Q: The target is an oxidoreductase from Pseudomonadota, probably involved in sulfite reduction.

Target sequence: MQIIKDKKITEDHWQFVADDQDIPQTGDITVSVSRWLNDKDSFARREGQTGLRIRSTDALEDIAGDLAGMPLVELDIAMFGDGRSFSQAWLLRNRYHYRGEIRAVGNYLIDQIFYLHRTGVDAFQLDESRKPEDALAALNDFSVAYQPSVN

Starting minibinder: SLSPDDFEIEILSKEEATDENGEKVARLTVKVTVKGETETYEIDAVKTKYGEPLLSFGAMALLMEKDDDPMFWKLLDVLAETDFGSVTLIN

The predicted pose of the binder on its target:
Amino acid sequence: MQIIKDKKITEDHWQFVADDQDIPQTGDITVSVSRWLNDKDSFARREGQTGLRIRSTDALEDIAGDLAGMPLVELDIAMFGDGRSFSQAWLLRNRYHYRGEIRAVGNYLIDQIFYLHRTGVDAFQLDESRKPEDALAALNDFSVAYQPSVN
Amino acid sequence: SLSPDDFEIEILSKEEATDENGEKVARLTVKVTVKGETETYEIDAVKTKYGEPLLSFGAMALLMEKDDDPMFWKLLDVLAETDFGSVTLIN
Repeated sequence: MQIIKDKKITEDHWQFVADDQDIPQTGDITVSVSRWLNDKDSFARREGQTGLRIRSTDALEDIAGDLAGMPLVELDIAMFGDGRSFSQAWLLRNRYHYRGEIRAVGNYLIDQIFYLHRTGVDAFQLDESRKPEDALAALNDFSVAYQPSVN
Repeated sequence: SLSPDDFEIEILSKEEATDENGEKVARLTVKVTVKGETETYEIDAVKTKYGEPLLSFGAMALLMEKDDDPMFWKLLDVLAETDFGSVTLIN
């Protein structure tokens, strides 16, 4: 699976385990917040890392105590332009001081990548609707045109 | 530079609305005053079951274009104290 991380196209090994799939004993996986909250002690026994896939309807407070050791948080954007995920990214960085990877997944648009990156998202999942060259262009063009004012 | 305390924010109205994606939101008219200058904004927001406000894409884009982090912090504080009624997205 390809992602953009640090403005580079990268192959990624993380796998999302849907709620109806068995949890593997090994490998780097993400799970839903609800699955994590129901059974989080069992994930500590796995041989591999566990991250979260956060829906725009999930409350960050429910997982705030678990963020310090979390290597990856995916923001699953349910609908194009769903601003709740943008707010969650900003809160993760600025209120909860999360320092791991925040990855945009789901139904975001190429022209939203600039705003997602500015809220604190540093990785972007690619697919046929989001080609690598277009995604990189969105990051580079907006970073030049929308640089923050000098303090 | 400005701090959140330099901003005065008043909620002039709120109503339940449906955004362009079909999601239920609180549609707020907010008056922002900073250094005697006043502007009015329409923003959409929701709250989690714990009262944490989440802003719409339009509101986030507006705040990022203004490069006004102190205003954003003040707005979040005011919204946290504002009752959104039945508009609570996360159970």

Every structure and every verdict on binding here comes from computation, not from experiment.

The first step is Y50G, in a binder loop. How does it fare?

A: The variant is less likely to bind, by the model. Tyr50 lies against the target's Ala59, Glu61 and Asp62 and hydrogen-bonds to Asp62. With glycine there is no reliable placement of the binder, plausibly because no side chain is left to cover that patch. The starting design remains the reference, the best so far, on which the next step builds.

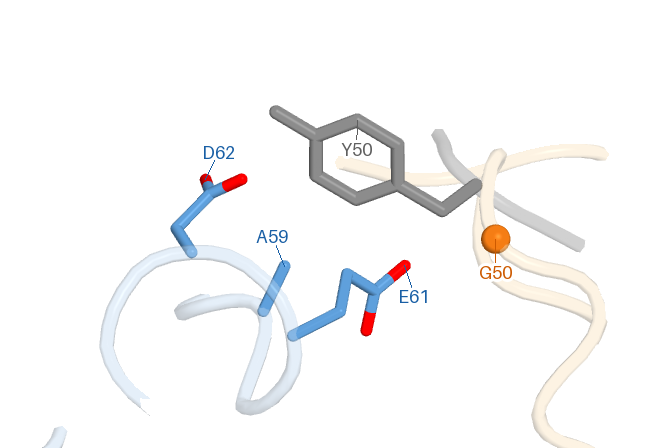
Y50G beside target Ala59, Glu61 and Asp62, with the old side chain gray, the new residue orange and the target's residues blue. These views use one predicted model apiece and draw its polar contacts as dashes; the text counts only contacts that most of the models share.

Q: What about W73L, in the binder's second helix?

A: It is about level by the score, so the reference stays. Trp73 touches the target's Trp90, Asn94 and Arg95, while leucine reaches only Trp90. Elsewhere, binder Asn91 gains packing and a hydrogen bond with target Thr57, and binder Leu89 leaves target Arg84. The large ring appears dispensable.

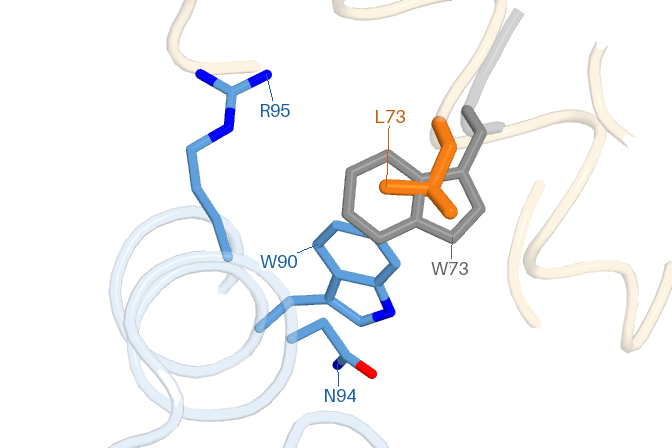
W73L with target Trp90, Asn94 and Arg95.

Q: And L76F, in the same helix?

A: That is a predicted gain, and it becomes the reference. Leu76 meets only the target's Trp90, whereas phenylalanine also reaches Ser87 and Leu91. The larger ring probably covers this mostly nonpolar helix face more fully, although binder Leu89 loses its contact with target Arg84.

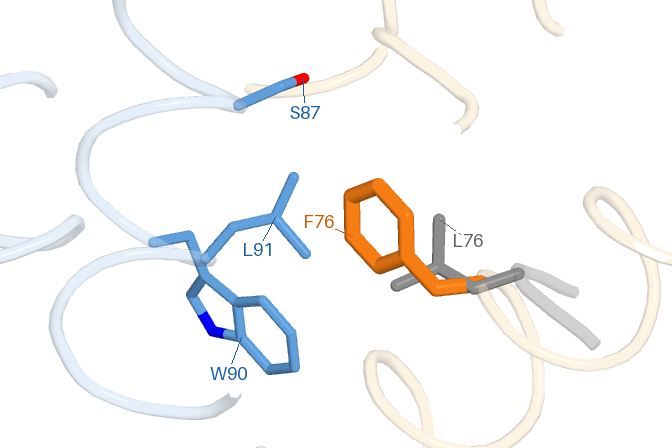
L76F with target Ser87, Trp90 and Leu91.

Q: What happens with Y50E plus L55F, a substitution in the binder's fourth strand?

A: The pair is far inferior by the score and is set aside. The model cannot place this binder with confidence. Glutamate trades the ring of Tyr50 for a negative charge near the target's Glu61 and Asp62, which may repel it. Leu55 bonds to target Ser87 through its backbone, and the effect of a bulkier side chain there cannot be separated out.

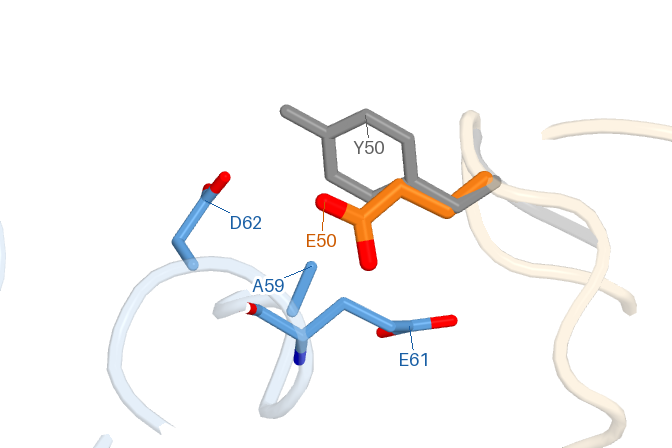
Y50E, with the variant laid onto the earlier design's pose, near target Ala59, Glu61 and Asp62.

Q: How do L54Q, in that strand, and I90Q, in a loop near the binder's end, do together?

A: They bring a large predicted loss and are dropped. In the reference, Leu54 rests against the target's Arg84 and Ser87, while Ile90 only grazes target Ser56, Thr57 and Arg84. The variant has no dependable pose. Polar glutamines may spoil nonpolar packing at the interface or within the binder, but neither can be blamed alone.

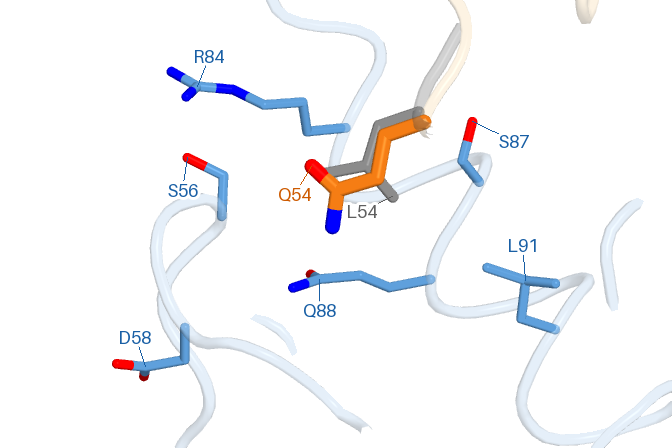
L54Q among target residues including Arg84, Ser87, Gln88 and Leu91.

Q: What does the loop substitution E20M do?

A: By the model, it makes the design less likely to bind, and it is not kept. Glu20 just brushes target Gly81. Methionine settles against target Phe80, but binder Glu65 loses a hydrogen bond to target Tyr115. The new nonpolar contact may not make up for that.

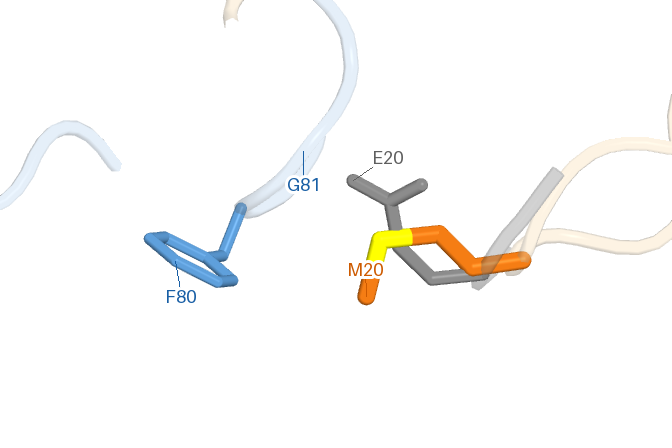
E20M with target Phe80 and Gly81.

Q: And T48Y, in the third strand, with S56P, in a loop?

A: This step is far inferior by the score, leaving the reference as it is. Thr48 sits against the target's Ala59 and hydrogen-bonds to its Glu61, while Ser56 hardly reaches target Gly83. No trustworthy arrangement emerges for the variant. Tyrosine could crowd the site, or proline could distort the backbone next to binder Leu55.

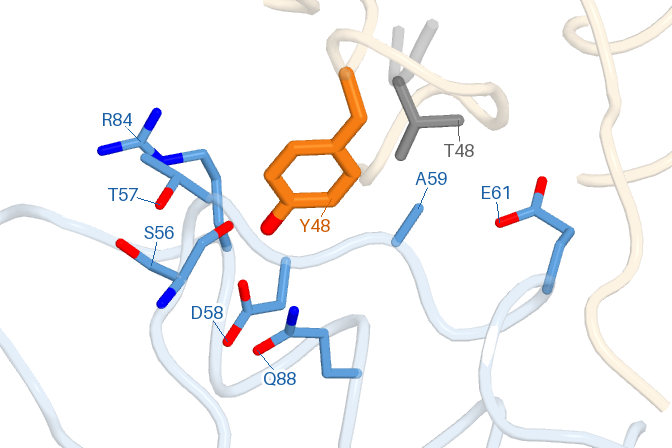
T48Y, with the variant superimposed on the earlier design's pose, near target Ala59, Glu61 and Arg84.

Q: What comes of N21E and D67F, both in binder loops?

A: A large predicted gain, and both enter the reference. Asn21 leans on target Met79, whereas glutamate only skims that loop. Phe67 exchanges the salt bridge from Asp67 to target Arg118 for a backbone hydrogen bond, and binder Asp68 takes over the bridge. Binder Asp69 gains a hydrogen bond to target Trp90, and binder Trp73 a backbone one to target Arg95.

These additions seem to outweigh the lost salt bridge from binder Glu52 to target Arg95 and the lost packing of binder Met60 against target Ser87. This step alone cannot say which substitution is responsible.

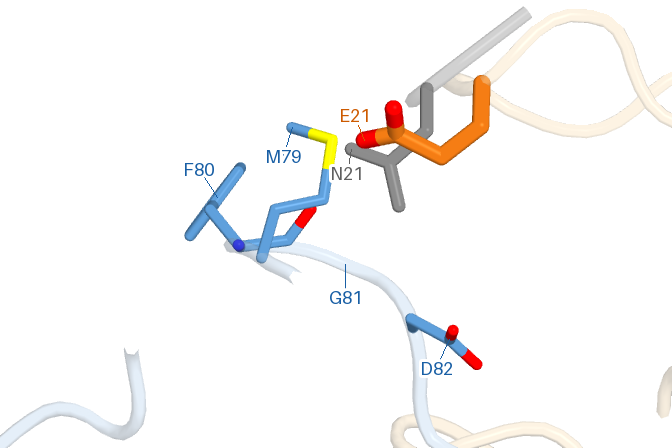
N21E with target Met79, Phe80, Gly81 and Asp82.

Q: How about S56D by itself?

A: The design is far less likely to bind, by the model, so serine stays. Ser56 makes only glancing contact with target Gly83, and the variant's placement is uncertain, so the contacts do not explain the result. Perhaps this short link between the binder's fourth strand and first helix needs a small, neutral residue.

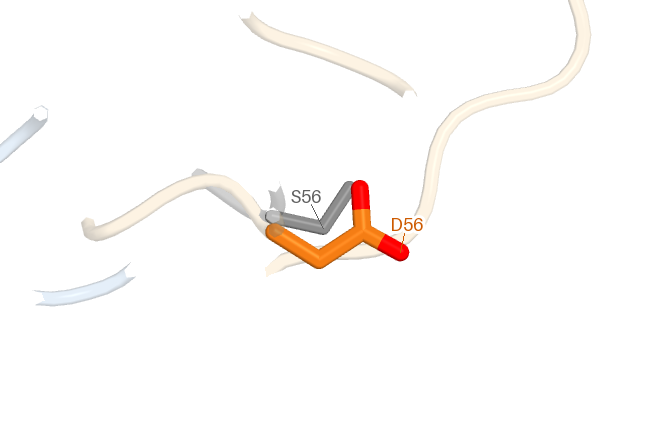
S56D, with no target residue close enough to be drawn.

Q: What of D68Y, in a loop, combined with D77I, in the second helix?

A: The predicted loss is large, and neither is carried forward. Asp68 forms a salt bridge with target Arg118, and Asp77 with target Arg95. Neither replacement is charged, and the model finds no convincing pose. Losing those pairings is a likely cause, though their shares are unknown.

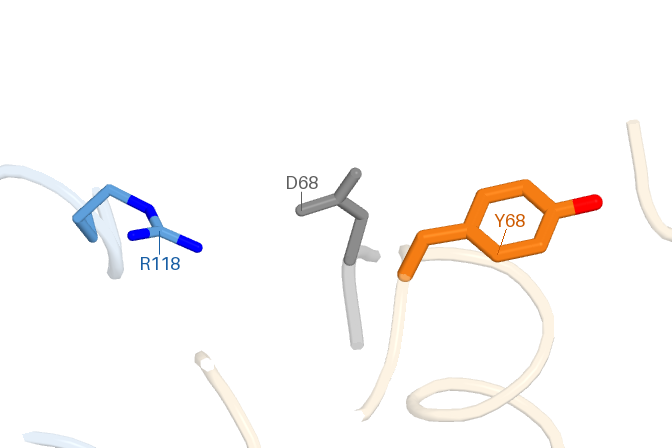
D68Y with target Arg118.

Q: How does Y50E do on its own?

A: It is far inferior by the score, and tyrosine is retained. Glutamate still touches the target's Ala59, but gives up the packing against Glu61 and Asp62 and the hydrogen bond to Asp62. Its charge now sits close to that aspartate, which suggests repulsion. Binder Glu52 also stops packing against target Glu61.

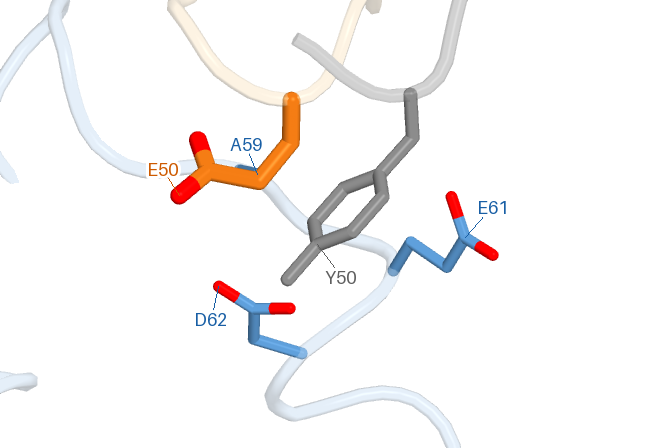
Y50E with target Ala59, Glu61 and Asp62.

Q: And L55M, in the fourth strand?

A: The model sees essentially no change, and the reference keeps leucine. Both residues make the same backbone hydrogen bond to target Ser87, which probably explains why a similar nonpolar side chain is tolerated.

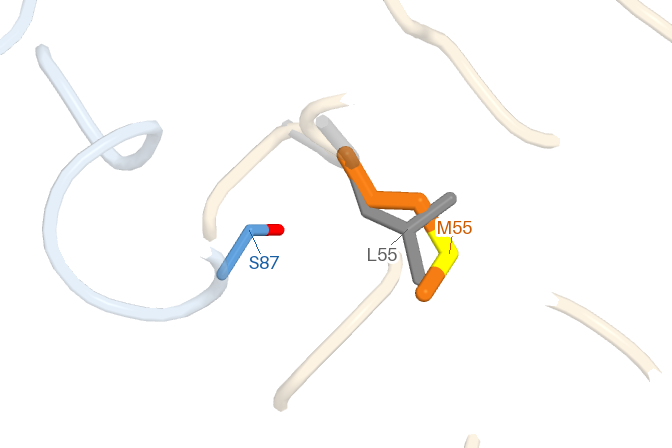
L55M with target Ser87.

Q: What does W73E do in the second helix?

A: It is superior by the score and becomes the reference. Glutamate keeps the contact with the target's Trp90 and the backbone hydrogen bond to Arg95, while shedding tryptophan's packing against Asn94 and Arg95. Binder Leu89 returns to target Arg84. A negative charge may suit the neighborhood of target Arg95, though Glu73 shows no salt bridge.

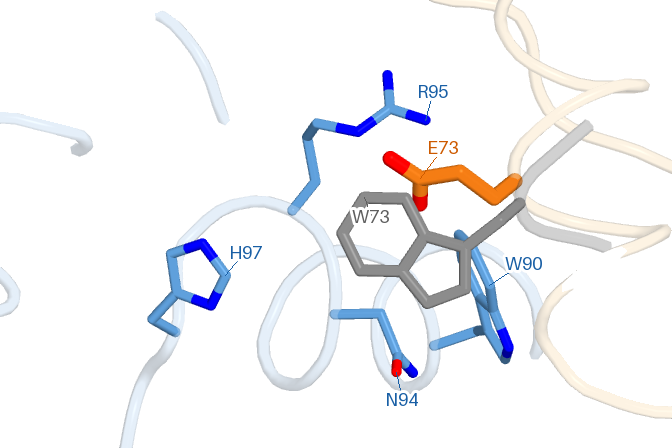
W73E with target Trp90, Asn94, Arg95 and His97.

Q: What if E21N restores the starting residue in that binder loop?

A: The design is about as likely to bind, by the model, so Glu21 stays. Glutamate has no lasting target contact here, while asparagine hydrogen-bonds to the backbone of target Phe80. Binder Lys49 gains a salt bridge with target Asp62, and binder Leu89 slips off target Arg84. The tie suggests that D67F supplies most of the predicted gain from the N21E and D67F pair.

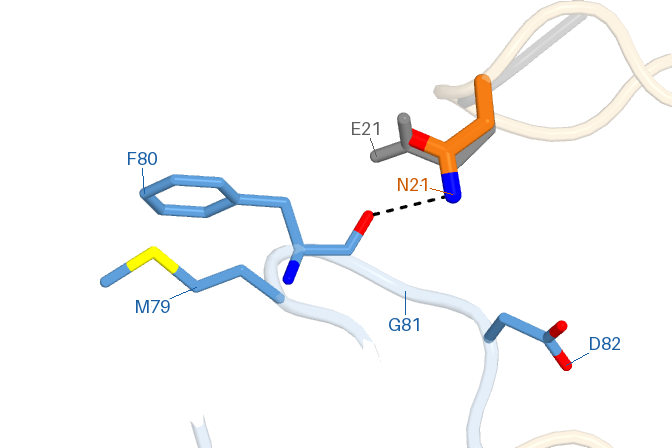
E21N with target Met79, Phe80, Gly81 and Asp82.

Q: And Y50K?

A: That gives a predicted loss, and the reference stands. Lysine keeps the contact with the target's Ala59 and forms a salt bridge with Asp62, but lacks tyrosine's broader packing. Binder Thr48 loses its contacts with target Ala59 and Glu61, and binder Glu52 its backbone bond to Glu61, although binder Ile90 now meets target Arg84. A complementary charge apparently cannot replace the ring.

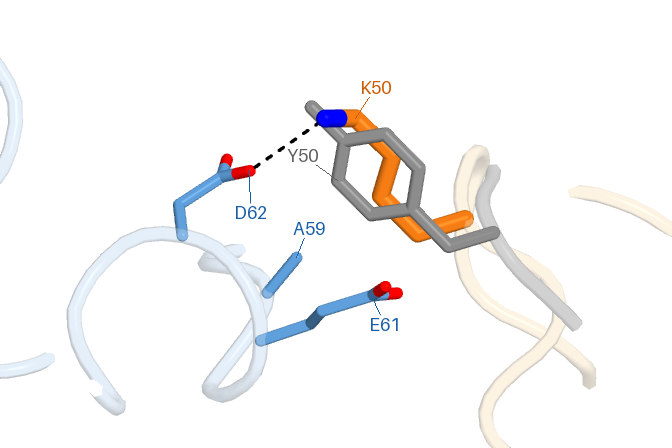
Y50K with target Ala59, Glu61 and Asp62.

Q: Which design ranks highest overall?

A: The one carrying N21E, D67F, W73E and L76F. It is far superior to the start by the score, and its interface is predicted with confidence.

Final sequence: SLSPDDFEIEILSKEEATDEEGEKVARLTVKVTVKGETETYEIDAVKTKYGEPLLSFGAMALLMEKFDDPMFEKLFDVLAETDFGSVTLIN

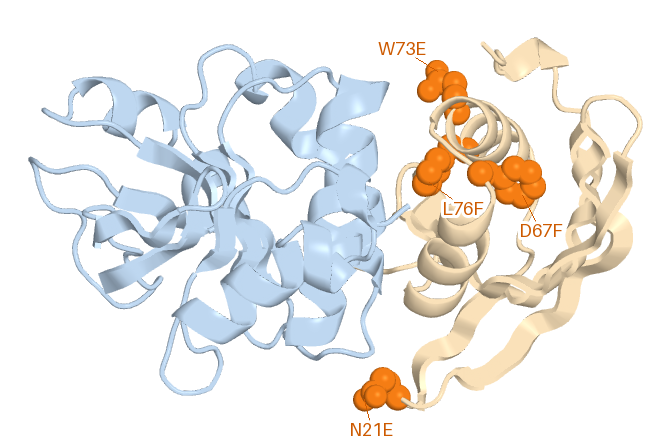
The whole final complex, with the target pale blue, the binder pale orange and the side chains that differ from the start as orange spheres.

Q: What does this target want from a binder?

A: The predictions favor nonpolar cover for the target helix bearing Phe86, Ser87, Trp90 and Leu91. Binder Leu54, Phe57, Met60, Phe72 and Phe76 provide it, with phenylalanine preferred over leucine at 76. Binder Phe57, Ala61 and Met64 also cover target Tyr115, though no step varies them. At the acidic patch around target Glu61 and Asp62, tyrosine at binder position 50 outranks glycine, lysine and glutamate.

Near the target's Arg95 and Arg118, the model favors binder Glu73 and keeping Asp68 and Asp77, which are tested only together. Acid is not preferred everywhere, since phenylalanine appears better than aspartate at binder position 67, although neither Phe67 nor Asp68 is among the final design's contacts. Binder position 55 accepts leucine or methionine, and position 21 asparagine or glutamate.

The predictions argue against an acid at binder position 50 or 56 and methionine at 20. They also disfavor L54Q with I90Q, and T48Y with S56P, each judged only as a pair.